# Mutating a nanobody against a DUF4258 domain-containing protein

The target is a DUF4258 domain-containing protein from Alphaproteobacteria.

Target sequence: MFSISTKQARTDVKQSLTPSVATEKIRTLASDDNANWWTTDHYKKQLNERDTISSDIKQLLRTGYVYAEGTESSVSGLWKYRMEGKTPNSNNRTIVVVVIPDFSDRSIKFVTVFWRDSDG

Starting nanobody, numbered sequentially rather than by an antibody scheme: QLQLVESGGGLVQAGGSMRLSCAASGSIFGDNMGWHRQAPGKQRELVAAIVLDFTSYDDSVKGRFTISRDNTKNTVYLQMNSLKVEDTAVYYCARRELYGGTITPYWGQGTQVTVSS

A model of the two together, with the target as the first chain:
Amino acid sequence: MFSISTKQARTDVKQSLTPSVATEKIRTLASDDNANWWTTDHYKKQLNERDTISSDIKQLLRTGYVYAEGTESSVSGLWKYRMEGKTPNSNNRTIVVVVIPDFSDRSIKFVTVFWRDSDG
Amino acid sequence: QLQLVESGGGLVQAGGSMRLSCAASGSIFGDNMGWHRQAPGKQRELVAAIVLDFTSYDDSVKGRFTISRDNTKNTVYLQMNSLKVEDTAVYYCARRELYGGTITPYWGQGTQVTVSS
């Protein structure tokens, strides 16, 4: 039986990418016409509840910034990043999108979305 | 349960164009929706996918096929241009879910596309 015994996982990645590196790699992935994109029910709920965000997310991922260090995801070797910025339709408010990119697999999963000032 | 109904298939000459439609019985907003095809004796293969405003394509159709959606009609489209005999297949619409690292498609019934030379 040889289905999973020799996988060399990305578990060698012991820290998240720096914010500047994550910014550049997520922007590149958002412009990749062959990338796989995924959502969750939670993300879809948050997008609907956060009014008028949905059309801006592609632009956000192509032009936004990661400022914070990544946090662990449920998958060893993959990290969550907060990508944030303003868009033409954001009315000068900052949108935050939490994503889990898998750069080796050219995929990205949306975790949640919110306005940075939504605790007011 | 979400139901997917494909339409728009038929017979077309090589070099021609055709548009397939996939009508969903409920909201497909934010879902990963895809078109797959299965030629006789072959495995079903992904042709194109769309999530929000993000699209992806198999290399064999890139530049010829365009996936799009209309959220007000809960409908996904596949515009097929410059059709080749090799594009002959049953085309299936699917909602694709990622669960535990495994993609699980929910299939429509399919629509036949036949490209004649």
């Amino acid at each position: 039986m040889f289905s999973i015994s020799t996988k060399q996982a990305r578990t060698d990645v012991k820290q998240s990418l720096t914010p500047s590196v994550a910014t550049e790699k997520i922007r590149t992935l958002a412009s990749d016409d062959n990338a796989n994109w995924w959502t969750t029910d939670h993300y879809k709920k948050q997008l609907n509840e956060r009014d008028t965000i949905s059309s801006d997310i592609k632009q956000l991922l192509r032009t936004g910034y990661v400022y914070a260090e990544g946090t662990e995801s449920s998958v060893s070797g993959l990290w969550k990043y907060r990508m944030e910025g303003k868009t033409p339709n954001s009315n000068n408010r900052t949108i935050v999108v939490v994503v889990i990119p898998d750069f080796s697999d050219r995929s990205i999963k949306f975790v949640t979305v919110f306005w940075r000032d939504s605790d007011g | 349960q979400l139901q997917l109904v494909e339409s728009g298939g038929g017979l077309v000459q090589a070099g021609g164009s055709m548009r397939l439609s996939c009508a969903a019985s409920g909201s497909i907003f934010g879902d990963n929706m895809g078109w797959h095809r299965q030629a006789p004796g072959k495995q079903r293969e992904l042709v194109a996918a769309i999530v929000l405003d993000f699209t992806s394509y198999d290399d064999s159709v890139k530049g010829r096929f365009t996936i799009s959606r209309d959220n007000t009609k809960n409908t996904v489209y596949l515009q097929m241009n410059s059709l080749k005999v090799e594009d002959t297949a049953v085309y299936y619409c699917a909602r694709r879910e990622l669960y535990g690292g495994t993609i699980t498609p929910y299939w429509g019934q399919g629509t036949q596309v036949t490209v004649s030379s």

Every structure and binding outcome here comes from computation, not measurement.

## Round 1: Asp53Glu + Glu97Arg

In the binder, CDR2's Asp53 makes a backbone hydrogen bond to target Lys58, and CDR3's Glu97 grazes target Trp38. The variant's affinity is estimated to be close to that of the running best, so the starting design stays.

Glu53 rests against target Ser55 and Lys58, while Arg97 brings a positive charge near target Lys44. Added packing and repulsion may cancel.

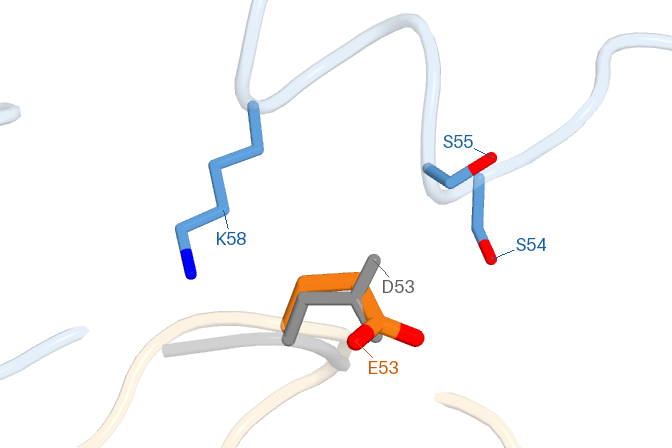
Asp53Glu near target Ser54, Ser55 and Lys58, with the old side chain gray, the new one orange and target residues blue. Only one of the repeated predictions is pictured each time, with dashes for its possible hydrogen bonds; the text goes by what most predictions agree on, which may be fewer bonds.

## Round 2: Phe54Ser + Glu97Tyr

CDR2's Phe54 sits against target Trp37, Lys58 and Phe110, while Glu97 just reaches target Trp38. Put simply, the pair is predicted to make the binder stick less tightly, and it is dropped.

Ser54 keeps only the Trp37 contact, binder Asp53 loses its hydrogen bond, and Tyr97 remains peripheral. Lost hydrophobic packing is a likely cause, though neither mutation is tested alone.

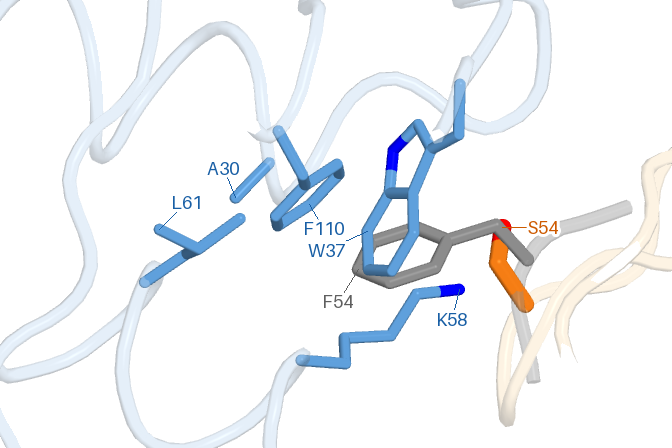
Phe54Ser beside target Trp37, Lys58 and Phe110.

## Round 3: Asp31Met + Glu97Asp + Leu98Asn

CDR1's Asp31 forms a salt bridge with target Lys44. In CDR3, Leu98 leans on target Trp38, which Glu97 brushes. With these mutations, the complex is expected to be far less stable, so none is kept.

The model cannot place the variant reliably, leaving no contacts to show which change matters.

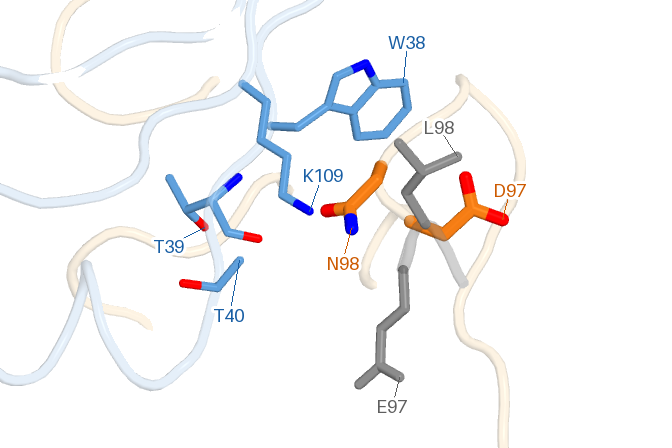
Leu98Asn and Glu97Asp near target Trp38, Thr39 and Thr40.

## Round 4: Phe29Met

CDR1's Phe29 lies against target Leu47 and Asn48. In the computational screen, Phe29Met is predicted to leave binding about unchanged, and Phe29 stays.

Met29 touches only Leu47, while binder Leu52 gains contact with target Tyr43 and Phe110. An aromatic ring seems unnecessary at position 29.

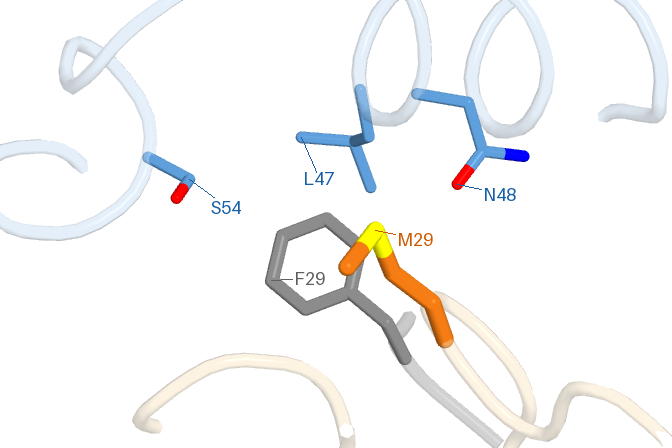
Phe29Met beside target Leu47, Asn48 and Ser54.

## Round 5: Gly30Tyr

CDR1's Gly30 hydrogen-bonds through its backbone to target Thr39. The takeaway for Gly30Tyr is that predicted binding deteriorates sharply, so glycine stays.

No dependable bound arrangement emerges. A bulky ring may prevent this stretch of backbone from approaching the target.

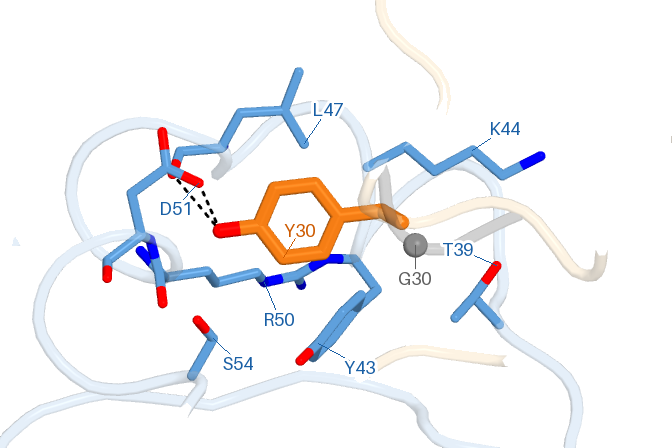
Gly30Tyr among target Thr39, Tyr43, Lys44 and Leu47.

## Round 6: Phe29His + Val51Asn + Arg96Phe

Binder Phe29 contacts target Leu47 and Asn48, CDR2's Val51 meets target Trp37, and CDR3's Arg96 lies on target Trp38. The variant's affinity is estimated to be far lower than that of the running best, and it is discarded.

Its placement is uncertain, and with all three loops changed, the loss cannot be assigned to one mutation.

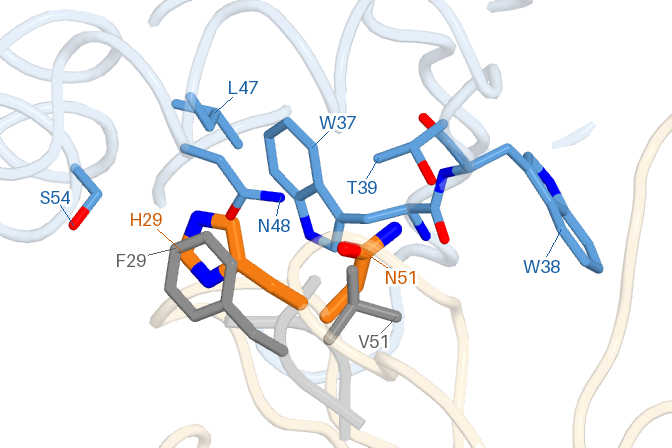
Phe29His and Val51Asn near target Trp37, Leu47 and Asn48.

## Round 7: Asp31Gln + Phe54Met

Binder Asp31 pairs with target Lys44, and Phe54 nestles among target Trp37, Lys58 and Phe110. In short, the modelled binder holds on less tightly, and neither mutation is kept.

Gln31 only skims Lys44, while Met54 retains the ring's partners. Binder Asp53 loses its hydrogen bond, and framework Lys62 trades a hydrogen bond to target Asn34 for a salt bridge with target Asp33. Either the altered polar contacts or methionine's flexibility could be responsible.

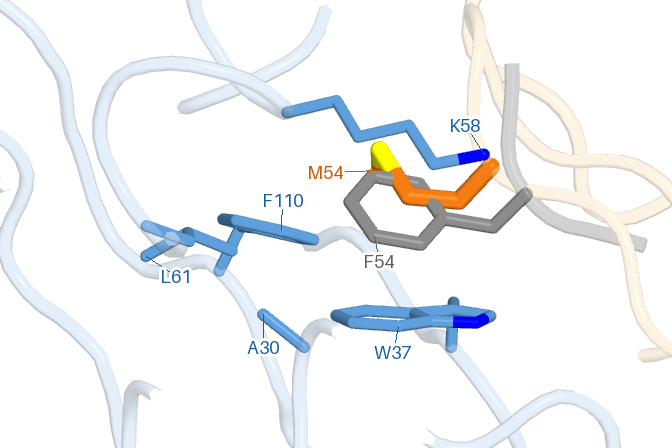
Phe54Met beside target Trp37, Lys58 and Phe110.

## Round 8: Gly30His + Ile103Val

Binder Gly30 bonds to target Thr39, and CDR3's Ile103 rests on target Trp38. If the binder acquires both mutations, the complex is predicted to be less stable, so they are dropped.

The new contacts cannot be trusted. The result fits the crowding suggested by Gly30Tyr, although the shorter Val103 may contribute.

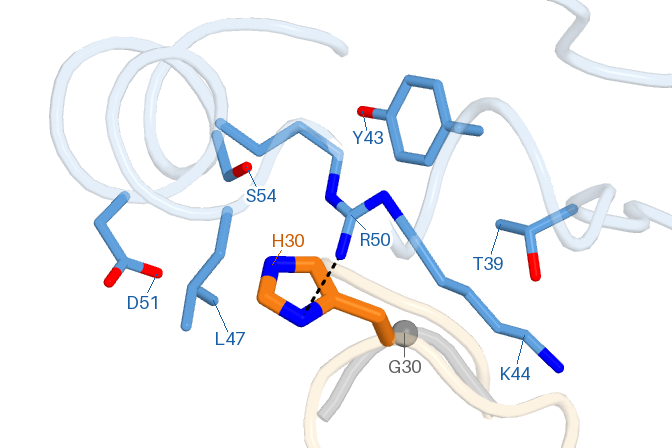
Gly30His among target Thr39, Tyr43, Lys44 and Leu47.

## Round 9: Phe54Glu

Binder Phe54 touches target Lys58 and the aromatic Trp37 and Phe110. The screen predicts that Phe54Glu greatly weakens binding, and it is rejected.

No convincing complex is found. Burying a carboxylate among hydrophobic groups probably costs more than the nearby lysine can repay.

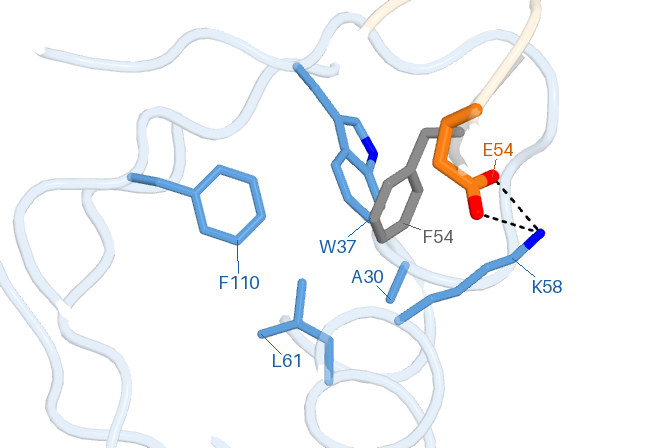
Phe54Glu near target Trp37, Lys58, Leu61 and Phe110.

## Round 10: Val51Pro

Binder Val51 presses against target Trp37. The upshot for Val51Pro is that computed binding falls steeply, so valine stays.

The bound geometry is unresolved. Proline restricts the backbone and lacks an amide hydrogen, which may distort CDR2.

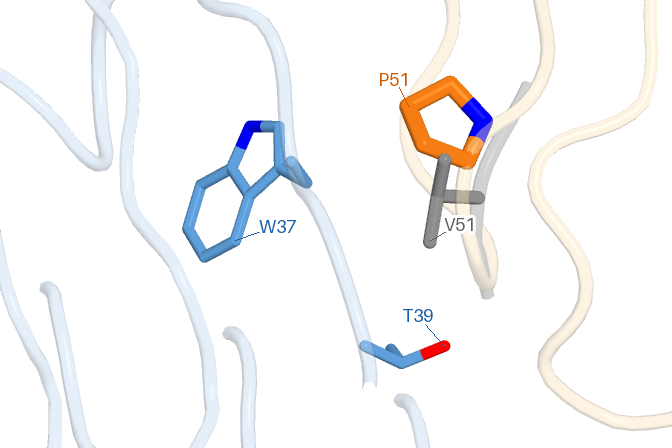
Val51Pro beside target Trp37 and Thr39.

## Round 11: Asn32His + Leu52Ser + Leu98Tyr

CDR1's Asn32 hydrogen-bonds to the backbone of target Trp37 and, like binder Leu98, contacts target Trp38. CDR2's Leu52 meets target Leu47. Estimated affinity is far below that of the running best, which stands.

The variant has no reliable placement. A disrupted hydrogen bond, lost hydrophobic contact and crowding around Trp38 are all possible causes.

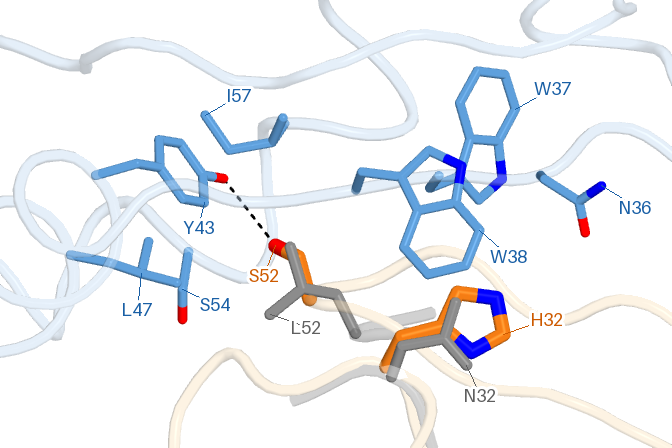
Asn32His and Leu52Ser near target Trp37, Trp38 and Leu47.

## Round 12: Asn32Thr

Binder Asn32 links to the target's Trp37 backbone while lying against Trp38. Put simply, Asn32Thr is predicted to loosen the binder's grip, and it is not kept.

The model does not settle on a complex. Threonine is polar too, but its shorter, branched side chain may not reach the same backbone partner.

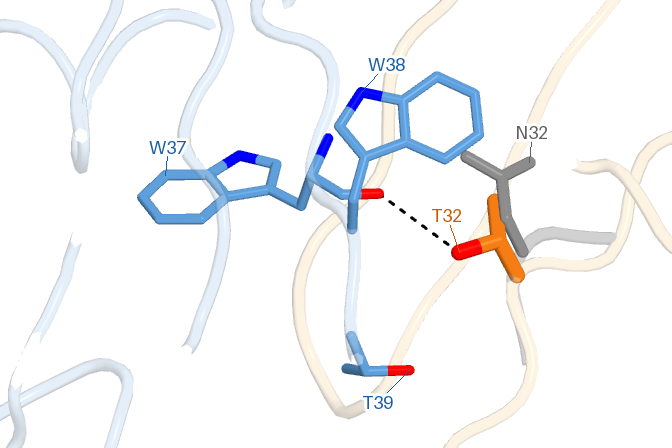
Asn32Thr beside target Trp37, Trp38 and Thr39.

## Round 13: Asp31Ser + Phe54Leu + Leu98Arg

Binder Asp31 pairs with target Lys44, Phe54 contacts target Trp37, Lys58 and Phe110, and Leu98 lies on target Trp38. With all three mutations, the complex is expected to be more stable. This variant becomes the running best.

Ser31 only grazes target Thr39 and Lys44, so the old salt bridge appears dispensable here. Leu54 keeps the ring's partners and adds target Leu61. Arg98 stays on Trp38 and forms a salt bridge with target Asp105. Binder Leu52 gains target Tyr43 and Ile57, and binder Asp53 also reaches Ile57. A snugger CDR2 and the new charge pair plausibly help, but their effects are not separated.

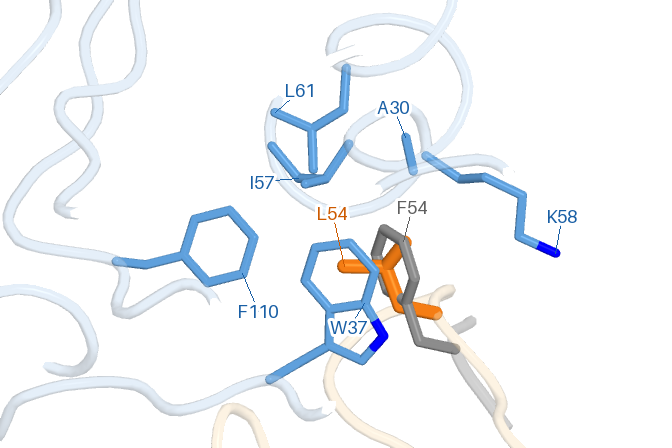
Phe54Leu among target Trp37, Lys58, Leu61 and Phe110.

## Round 14: Ser31Tyr + Asn32Asp + Arg98Tyr

Binder Ser31 skims target Thr39 and Lys44, Asn32 engages target Trp37 and Trp38, and Arg98 spans target Trp38 and Asp105. The screen predicts much weaker binding, so the round 13 design stays.

No trustworthy structure results. Tyr98 cannot form a salt bridge and Asp32 lacks asparagine's side-chain hydrogen-bond donor. Either could matter, as could the bulk of Tyr31.

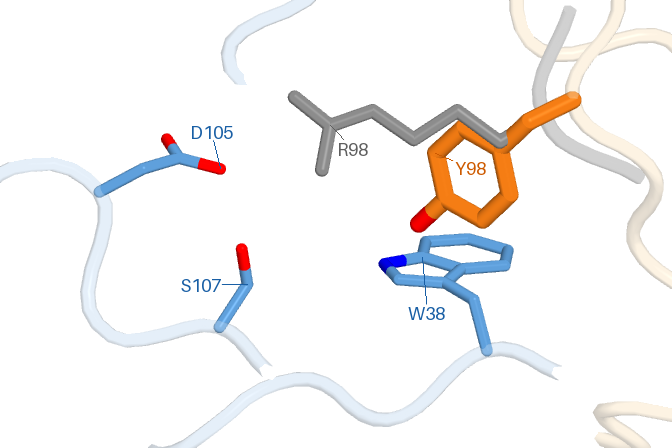
Arg98Tyr, laid onto the earlier design's pose, near target Trp38, Asp105 and Ser107.

## Round 15: Phe29Thr + Val51Asn

In the running best, Phe29 touches target Leu47 and Ser54, and Val51 touches target Trp37. The takeaway is that predicted binding improves, and both mutations are carried forward.

Thr29 keeps the Leu47 contact. Asn51 still rests on Trp37 and now hydrogen-bonds to its backbone. Binder Arg96 gains a hydrogen bond to target Asn36, while Asp53 loses its backbone bond to target Lys58. Satisfying the target strand's polar groups may explain the gain, though neither mutation is isolated. Asn51 also appears in the round 6 loss, so the accompanying residues seem to matter.

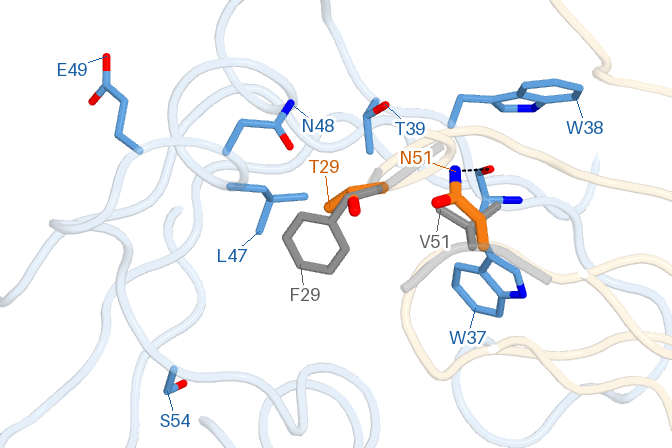
Phe29Thr and Val51Asn near target Trp37, Leu47 and Ser54.

## Round 16: Ser56Thr

CDR2's Ser56 contacts target Asn34 and hydrogen-bonds to the backbone of target Ala35. The Ser56Thr variant's affinity is estimated to be higher than that of the running best, which it replaces.

Thr56 preserves both interactions and adds packing against Ala35. Binder Thr55 gains a backbone hydrogen bond to target Trp37, and framework Asp59 bonds to target Asn34. The extra methyl group probably fills space and steadies this segment without sacrificing the hydroxyl.

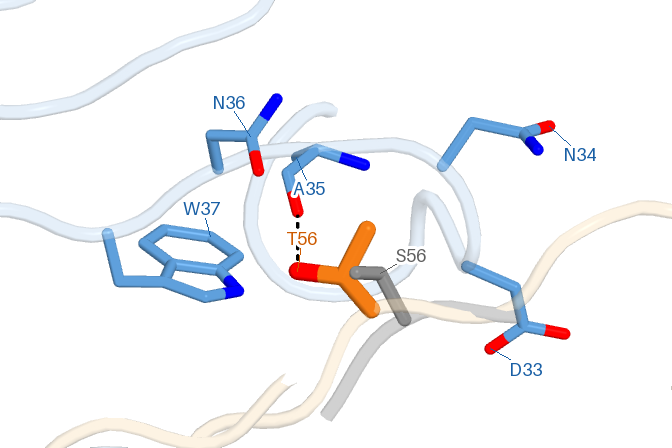
Ser56Thr beside target Asn34, Ala35 and Trp37.

## The final design and what the target wants

The overall best carries Phe29Thr + Asp31Ser + Val51Asn + Phe54Leu + Ser56Thr + Leu98Arg. Its interface is modelled with confidence, and its predicted binding is far better than the starting design's.

Final sequence: QLQLVESGGGLVQAGGSMRLSCAASGSITGSNMGWHRQAPGKQRELVAAINLDLTTYDDSVKGRFTISRDNTKNTVYLQMNSLKVEDTAVYYCARRERYGGTITPYWGQGTQVTVSS

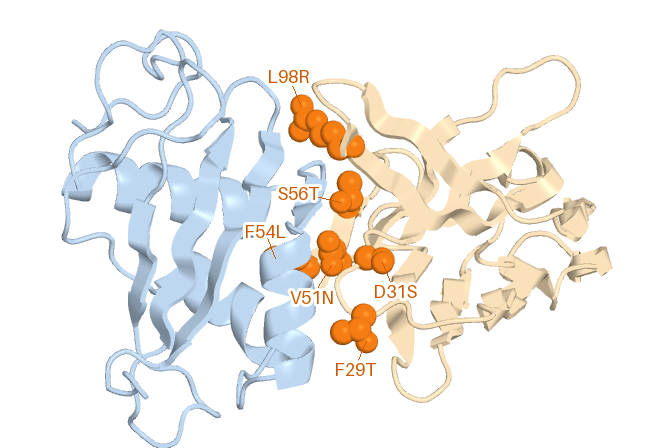
The final complex, with the target pale blue, the binder pale orange and side chains that differ from the start as orange spheres.

The predictions favor a binder that hydrogen-bonds along the target's Asn36–Thr39 strand and the loop before it. That means glycine at binder position 30, asparagine at 32, threonine at 56 and, in this context, asparagine at 51.

They also favor hydrophobic side chains beside that strand. Binder Leu52 and Leu54 cover the patch around target Trp37, Tyr43, Ile57, Leu61 and Phe110, while Asp53 between them hydrogen-bonds to the target's helical backbone at Asp56–Lys58. In CDR3, Arg96, Arg98 and Ile103 surround target Trp38, with Arg98 also reaching target Asp105 and Ser107.

Binder position 29 appears to need no ring, and position 31 no negative charge. The predictions argue against bulk at 30, proline at 51, replacing Asn32, and an acidic or, less certainly, small polar residue at 54.